# Side-chain replacements in a nanobody designed against a TIGR02301 family protein

The target was a TIGR02301 family protein from Hyphomicrobiales.

Target sequence: MTRANRLRYVFAAALCLAVTTPATAQTVQPPYEARLIRLSEIVGSVHYLRTLCLKTDEGWRTKMQALIDLEATDPERRARFVAAFNKGYRSFASVHRKCNTVAIEAEELYRKQGLELASEIIARYGN

Starting nanobody (the binder), numbered sequentially along the chain: QVQLVESGGGLVQPGGSLRLSCAASGFTSDDDVSGWFRQDPGKEREFVAALSWEGVPIAYADSVKGRFTISRDNAKNTLYLQMNNPKPEDTAVYYCARTADYIGPYKPSTYDYWGQGTQVTVSS

The predicted pose of the binder on its target:
């Protein structure tokens, strides 16, 4: 169930190695699941707002895609990350069609929240 | 029941223009990403462009940026690809497709519905 990647390896490695047995593994949600779902939502918003105002998102979407490709081999789990990303994207795309001061301020706010959340995940679930 | 039908393909001169259309019918979802892909014989499908349901381009392949424009007319339920300044390497069968996946619009495997394709030939 658990896949090795930088974030998942760091977060899950100690837990999985300590308790796993050769018996059929049960499905276990990682302790960081809710924060990763929220991160996906934030990245969806940031992706839209940067595309709207800067004409490029500077890799935010592709970094999230790479994380999901490593973390979510299970289709149901992947669908939850995709749904969160779509929600974040649409929360701005449905009402903000022009780059203005509000969109610029929203991009900065959500970018800061995303960086803070990523740092929190590393601090709590890292070594 | 659900159907995507491409049209507008044909022969075009380098430096000219061509507009492809994709008519959609039978879909009940209003939150899908729409995409254009293209394929040379014997090769895998190559991503060209994707458009959110809200009508905002999500991505363009680097090879077409600045030359191709993806758009949609919601009243006609029709997706478009405007091909300006086409080059001989743009010769391919072009497919439209739909997916719910806003994160990964590059991968053909994420797309649930496909059209039958329309040939575009750019003369050399």
């Amino acid at each position: 169930m658990t896949r090795a990647n930088r974030l998942r390896y760091v977060f899950a490695a100690a837990l999985c190695l300590a308790v796993t047995t050769p018996a059929t593994a049960q499905t276990v949600q990682p302790p960081y699941e809710a924060r990763l779902i929220r991160l996906s939502e934030i990245v969806g918003s940031v992706h839209y707002l940067r595309t709207l105002c800067l004409k490029t998102d500077e890799g935010w979407r592709t970094k999230m895609q790479a994380l999901i490709d490593l973390e979510a081999t299970d289709p149901e789990r992947r669908a939850r990350f995709v749904a969160a990303f779509n929600k974040g994207y649409r929360s701005f795309a449905s009402v903000h069609r022009k780059c203005n001061t509000v969109a610029i301020e929203a991009e900065e706010l959500y970018r800061k929240q995303g960086l803070e959340l990523a740092s929190e995940i590393i601090a709590r679930y890292g070594n | 029941q659900v159907q995507l039908v491409e049209s507008g393909g044909g022969l075009v001169q380098p430096g000219g223009s061509l507009r492809l259309s994709c008519a959609a019918s039978g879909f009940t979802s209003d939150d899908d990403v729409s995409g254009w892909f293209r394929q040379d014989p014997g090769k895998e499908r190559e991503f060209v462009a994707a458009l959110s349901w809200e009508g905002v381009p999500i991505a363009y392949a680097d090879s077409v940026k600045g030359r191709f424009t993806i758009s949609r007319d919601n009243a006609k339920n029709t997706l478009y690809l405007q091909m300006n300044n086409p080059k001989p390497e743009d010769t391919a069968v072009y497919y439209c497709a739909r997916t719910a996946d806003y994160i990964g619009p590059y991968k053909p495997s994420t797309y649930d519905y496909w059209g039958q394709g329309t040939q575009v030939t750019v003369s050399s």

Every structure and binding outcome described here was predicted by computation, and none was measured.

## 1. Gly104Arg

Gly104, in the binder's CDR3, only grazed target Gln65. With arginine there, the nanobody was predicted to bind worse. It had no reliable pose, perhaps because a long, positive side chain fitted poorly near target Arg78.

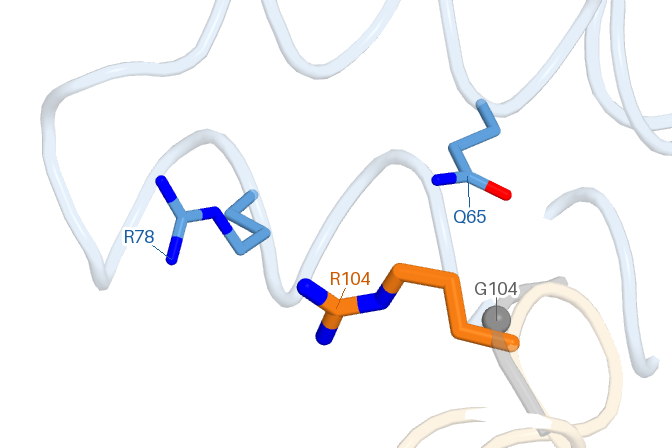
Gly104Arg beside target Gln65 and Arg78, with the old residue in gray, the new one in orange and target residues in blue. Dashes in these pictures mark polar contacts in a single prediction; the description keeps to bonds found in a majority of the models.

## 2. Asp31Lys

In CDR1, Asp31 lay against target Arg90, forming a salt bridge and a backbone hydrogen bond. The charge reversal was predicted to be tolerated, without benefit. Lys31 rested on Arg90 despite their like charges, and the pose shifted: binder Asp101 lost its salt bridge to target Arg78, while the Gly104 backbone bonded to target Gln65. The ion pair at position 31 seemed dispensable.

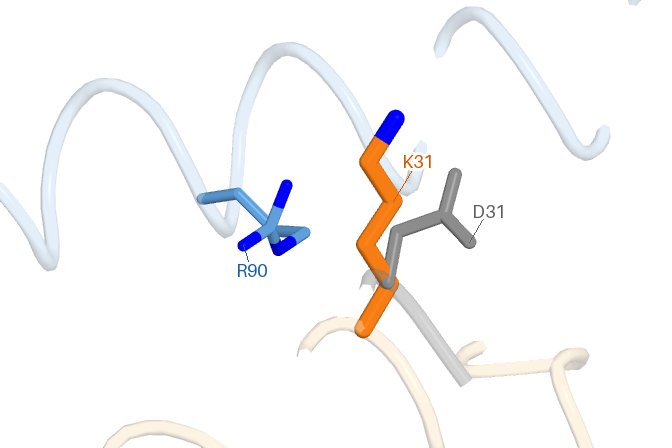
Asp31Lys with target Arg90.

## 3. Tyr106His

Tyr106 of CDR3 leaned on target Arg61 and hydrogen-bonded to it. The histidine variant was expected to be a stronger binder and became the best design so far. His106 bonded to target Gln65 as well as Arg61, suggesting that a smaller polar ring suited this patch, although binder Lys107 now lay near the like-charged target Arg78.

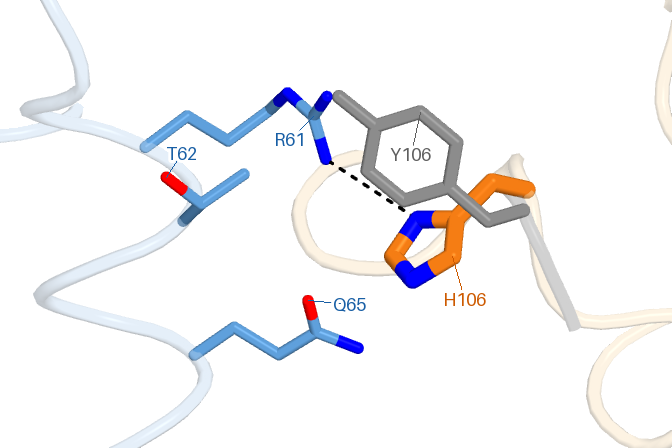
Tyr106His with target Arg61, Thr62 and Gln65.

## 4. Asp101Arg

Asp101 of CDR3 formed a salt bridge with target Arg78 and touched Val82. Arginine was predicted to be highly damaging, and no dependable pose emerged. A bulky positive group facing Arg78 probably turned attraction into repulsion.

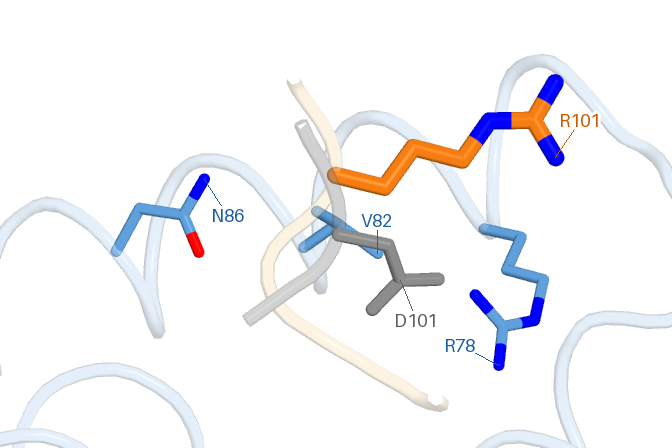
Asp101Arg laid onto the earlier design's pose, with target Arg78, Val82 and Asn86.

## 5. Glu54Phe + Gly104Thr

Glu54, in CDR2, paired with target Arg90 and contacted Ala93, while Gly104 brushed target Arg61 and Gln65. This variant was predicted to bind far worse and could not be placed with confidence. Either an aromatic ring in place of an acid or a branched residue in place of a flexible glycine could have been responsible.

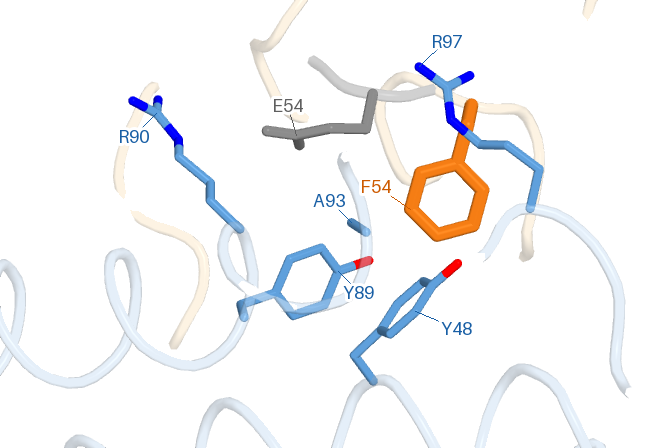
Glu54Phe, from the paired replacement, with target Tyr48, Tyr89, Arg90, Ala93 and Arg97.

## 6. Ile103Lys

The side chain of CDR3 residue Ile103 nestled against target Gln65, Val82 and Phe85, and its backbone bonded to Arg61. A much weaker binder was expected with lysine. The pose became uncertain, plausibly because a charge had entered a largely hydrophobic site.

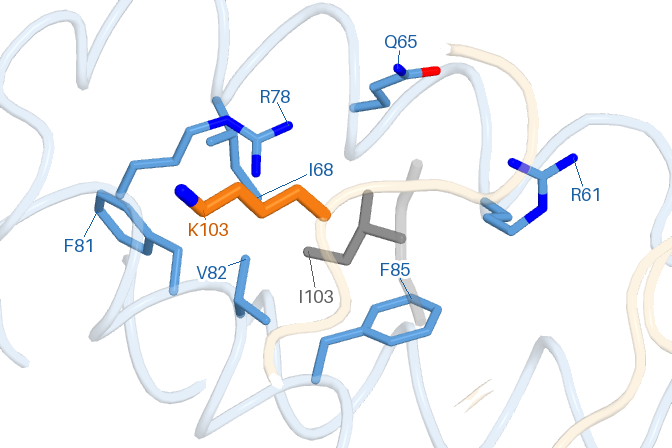
Ile103Lys laid onto the earlier design's pose, with target Ile68, Phe81, Val82 and Phe85.

## 7. Asp101Gln

Here binder Asp101, which paired with target Arg78 and lay against Val82, became a neutral amide. Binding was predicted to be far worse, with no trustworthy pose. Repulsion alone therefore could not explain this position's sensitivity; the charge of aspartate, its shortness or both appeared to matter.

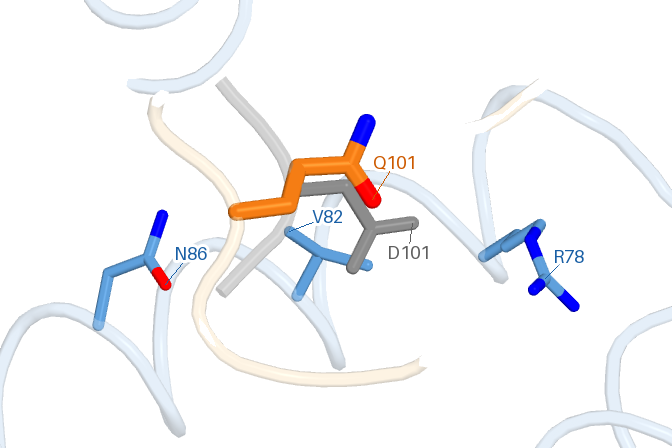
Asp101Gln with target Arg78, Val82 and Asn86.

## 8. Ile103Thr

Threonine kept the branched shape of binder Ile103, the residue lying against target Gln65, Val82 and Phe85. The replacement was predicted to be severely damaging and left the pose unresolved. Being smaller and more polar, threonine probably covered the hydrophobic surface poorly.

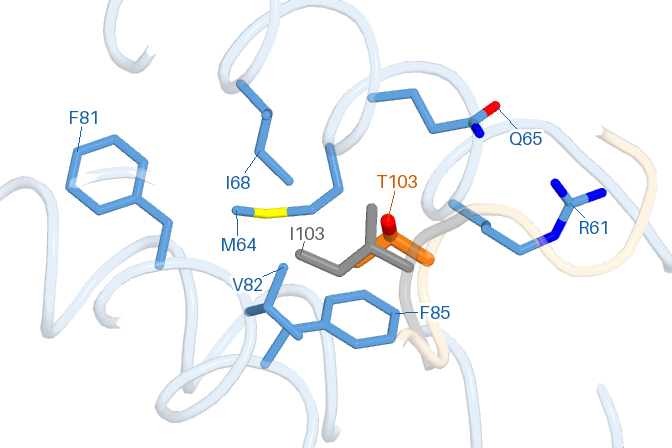
Ile103Thr with target Met64, Ile68, Val82 and Phe85.

## 9. Tyr102Met

Tyr102 of CDR3 stretched across target Phe85, Asn86 and Tyr89, with a backbone hydrogen bond to Asn86. The methionine variant was expected to be a weaker binder. Met102 still reached Phe85 and Tyr89 but lost Asn86, although binder Trp53 gained contact with target Arg90. A flexible chain seemed a poor substitute for a broad ring on this helix.

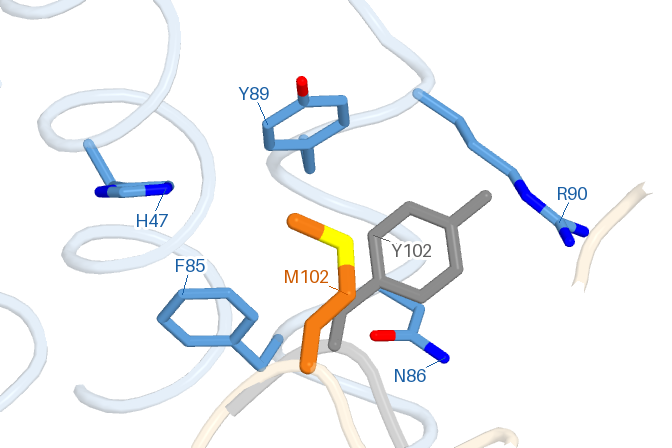
Tyr102Met with target Phe85, Asn86, Tyr89 and Arg90.

## 10. Asp101Leu + Ile103Leu

Leucine replaced both Asp101, the partner of target Arg78, and Ile103, which sat against target Gln65, Val82 and Phe85. The nanobody was predicted to bind much worse and lacked a credible pose. Losing the aspartate might have sufficed, so the effect of leucine at 103 remained unknown.

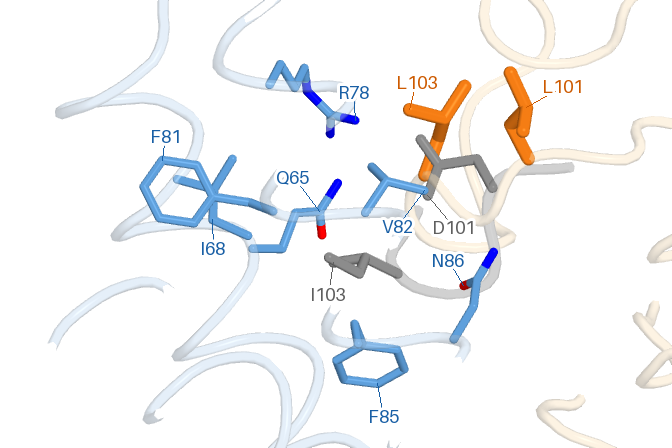
Asp101Leu + Ile103Leu laid onto the earlier design's pose, with target Arg78, Val82 and Phe85.

## 11. Ile58Tyr

Ile58, in CDR2, made only glancing contact with target His47, Arg61 and Tyr89. Tyrosine was predicted to be damaging. Its ring settled against His47 and Tyr89, so the contacts did not explain the loss.

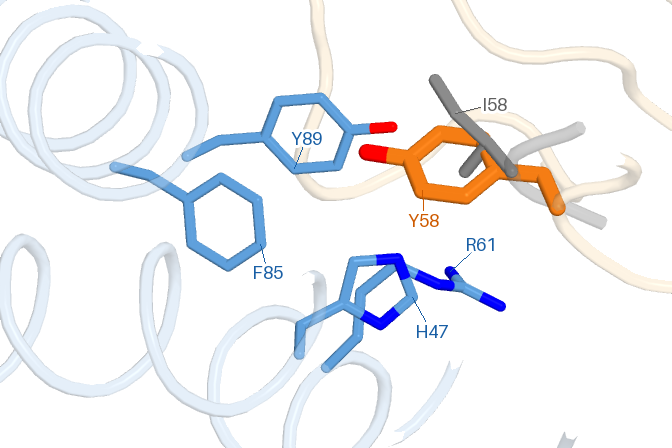
Ile58Tyr with target His47, Arg61, Phe85 and Tyr89.

## 12. Ser52Tyr + Glu54Asp

In CDR2, Ser52 touched and hydrogen-bonded to target Tyr89, and Glu54 engaged target Arg90 and Ala93. The variant was expected to be a far stronger binder and was carried forward as the best design so far. Tyr52 lay against target His47 and Tyr89 and bonded to His47. Asp54 gave up the Arg90 salt bridge to touch and hydrogen-bond to Tyr89, binder Trp53 reached target Ala93, and binder Lys107 was no longer close to target Arg78. A closer fit around Tyr89 may have produced the gain, but neither replacement could be credited alone.

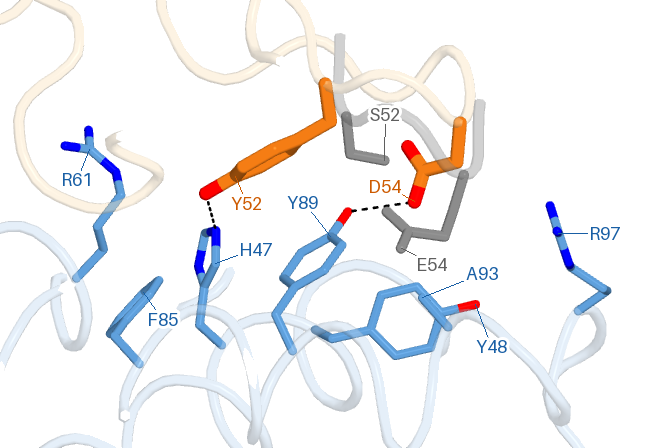
Ser52Tyr + Glu54Asp with target His47, Tyr89 and Ala93.

## 13. Ala100Thr

Ala100 of CDR3 hydrogen-bonded to target Asn86 through its backbone. Threonine was predicted to be tolerated but gave no advantage and was not retained. The same bond persisted, suggesting that the main chain mattered more here than the side chain.

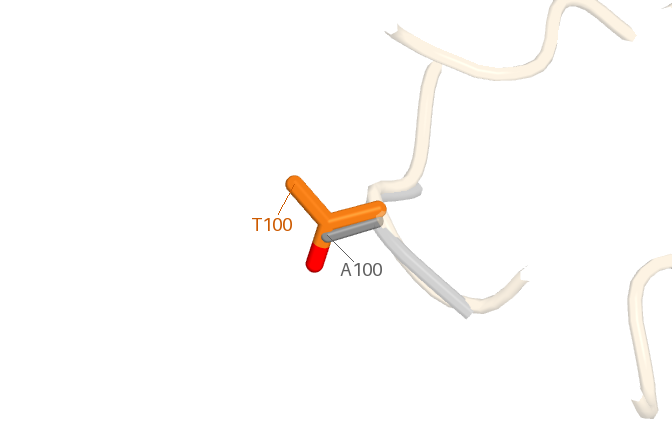
Ala100Thr, with no target residue close enough to be drawn.

## 14. Pro57Ser

Pro57, in CDR2, had no consistent contact with the target. Serine was predicted to be advantageous, making this variant the best design so far. Ser57 hydrogen-bonded to target Tyr89, binder Trp53 also met Tyr89, and binder Val56 settled against target Tyr48 and Leu52. Binder Tyr52 lost its bond to target His47, and binder Ile58 its contact with target Arg61. Removing the rigid proline may have let the loop seat more closely while adding a polar partner for Tyr89.

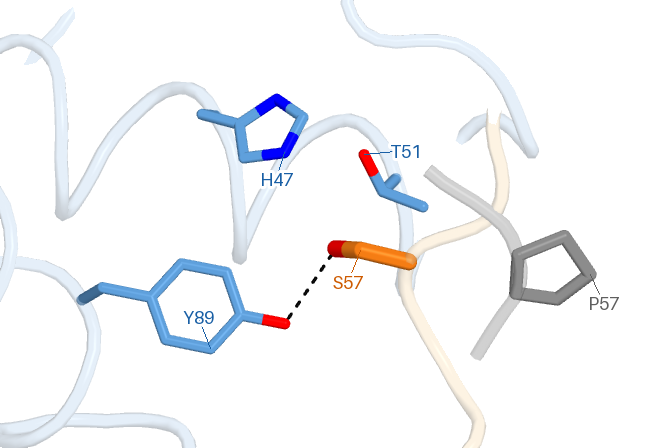
Pro57Ser with target His47, Thr51 and Tyr89, the old binder laid onto the new pose.

## 15. Asp54Glu + Gly104Pro

Binder Asp54 touched and bonded to target Tyr89, while the Gly104 backbone bonded to target Gln65. Together the replacements were predicted to be very damaging, and no convincing pose was found. Proline may have distorted the CDR3 backbone, but the longer acid could also have upset the remodelled CDR2.

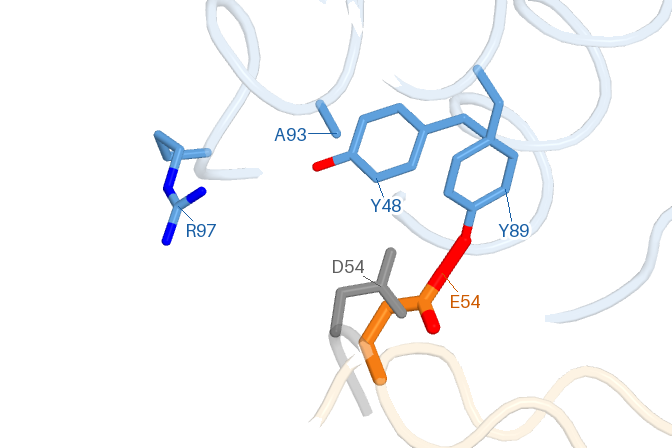
Asp54Glu, from the paired replacement, with target Tyr48, Tyr89, Ala93 and Arg97.

## 16. Gly104Ser

Binder Gly104, with its backbone bond to target Gln65, was next changed to serine alone. The variant was predicted to bind about equally well, and glycine stayed. Ser104 touched Gln65 and bonded to target Arg78, but binder His106 lost its bond to target Arg61, and binder Lys107 its contact with Gln65. A small polar side chain apparently fitted, with gains and losses cancelling.

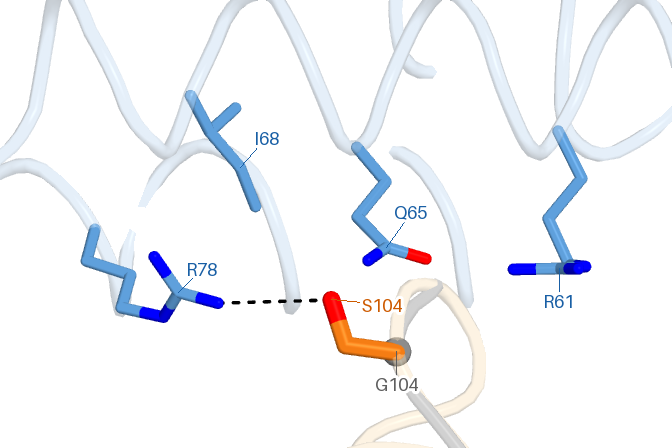
Gly104Ser with target Arg61, Gln65, Ile68 and Arg78.

## 17. Tyr52His + Tyr102Trp

Binder Tyr52 rested on target Tyr89. Binder Tyr102 spanned target Phe85, Asn86, Tyr89 and Arg90, hydrogen-bonding to Arg90 and, through its backbone, to Asn86. A far weaker binder was expected from this pair, and its pose was unreliable. Histidine might have covered Tyr89 less well, or tryptophan might have been too bulky; their effects could not be separated.

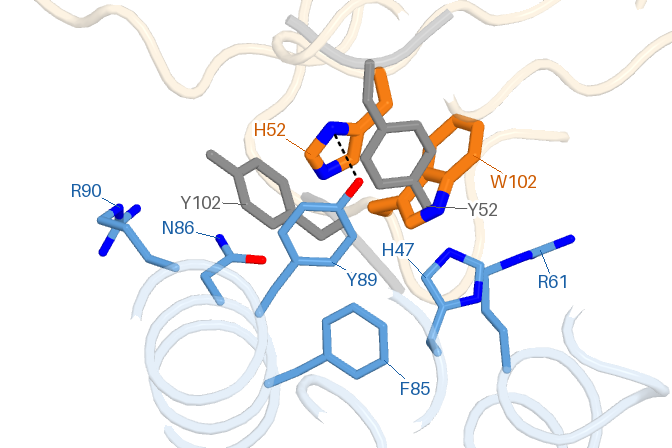
Tyr52His + Tyr102Trp with target His47, Phe85, Asn86, Tyr89 and Arg90.

## 18. Asp31Gly

Binder Asp31 still formed its salt bridge with target Arg90. Removing the side chain was predicted to leave binding essentially unchanged, and the replacement was not kept. Gly31 merely skimmed Arg90, again suggesting that this ion pair contributed little.

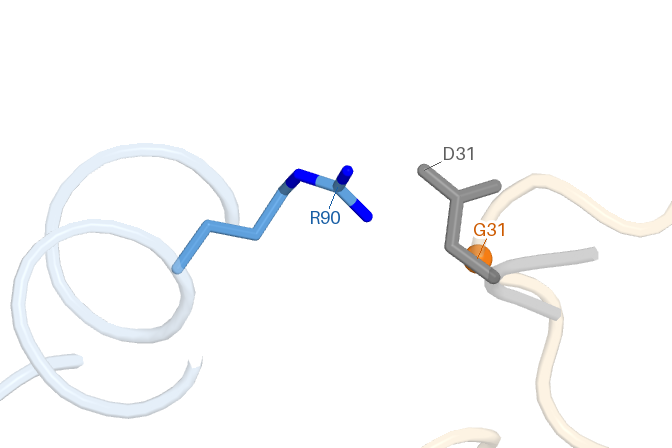
Asp31Gly with target Arg90.

## The final design and the target's preferences

The best design overall was variant 14, which carried Ser52Tyr + Glu54Asp + Pro57Ser + Tyr106His. It had a confidently modelled interface and was predicted to bind far better than the starting nanobody.

Final sequence: QVQLVESGGGLVQPGGSLRLSCAASGFTSDDDVSGWFRQDPGKEREFVAALYWDGVSIAYADSVKGRFTISRDNAKNTLYLQMNNPKPEDTAVYYCARTADYIGPHKPSTYDYWGQGTQVTVSS

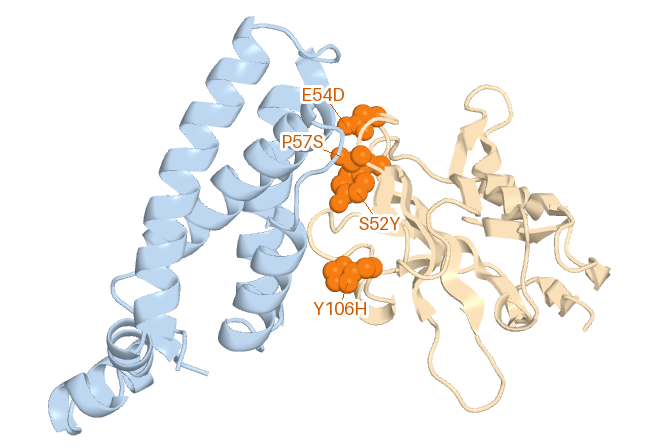
The final complex, with the target in pale blue, the binder in pale orange and side chains that differ from the start as orange spheres.

In CDR3, the predictions favored hydrophobic isoleucine at 103, against target Met64, Ile68, Val82 and Phe85, and tyrosine at 102, along the helix from target Phe85 to Arg90. They also favored aspartate at 101, although its salt bridge to target Arg78 was absent from the final model and may not be the whole explanation. Histidine was preferred to tyrosine at 106, beside target Arg61 and Gln65, and position 104 accommodated glycine or serine.

In CDR2, the predictions favored surrounding target Tyr89 with aromatic and short polar side chains: Tyr52 and Asp54, introduced together, alongside Trp53 and Ser57. Binder positions 31 and 100 appeared indifferent to the replacements tried.

The predictions argued against arginine at binder positions 101 and 104, glutamine at 101, charged or small polar residues at 103, methionine at 102 and tyrosine at 58.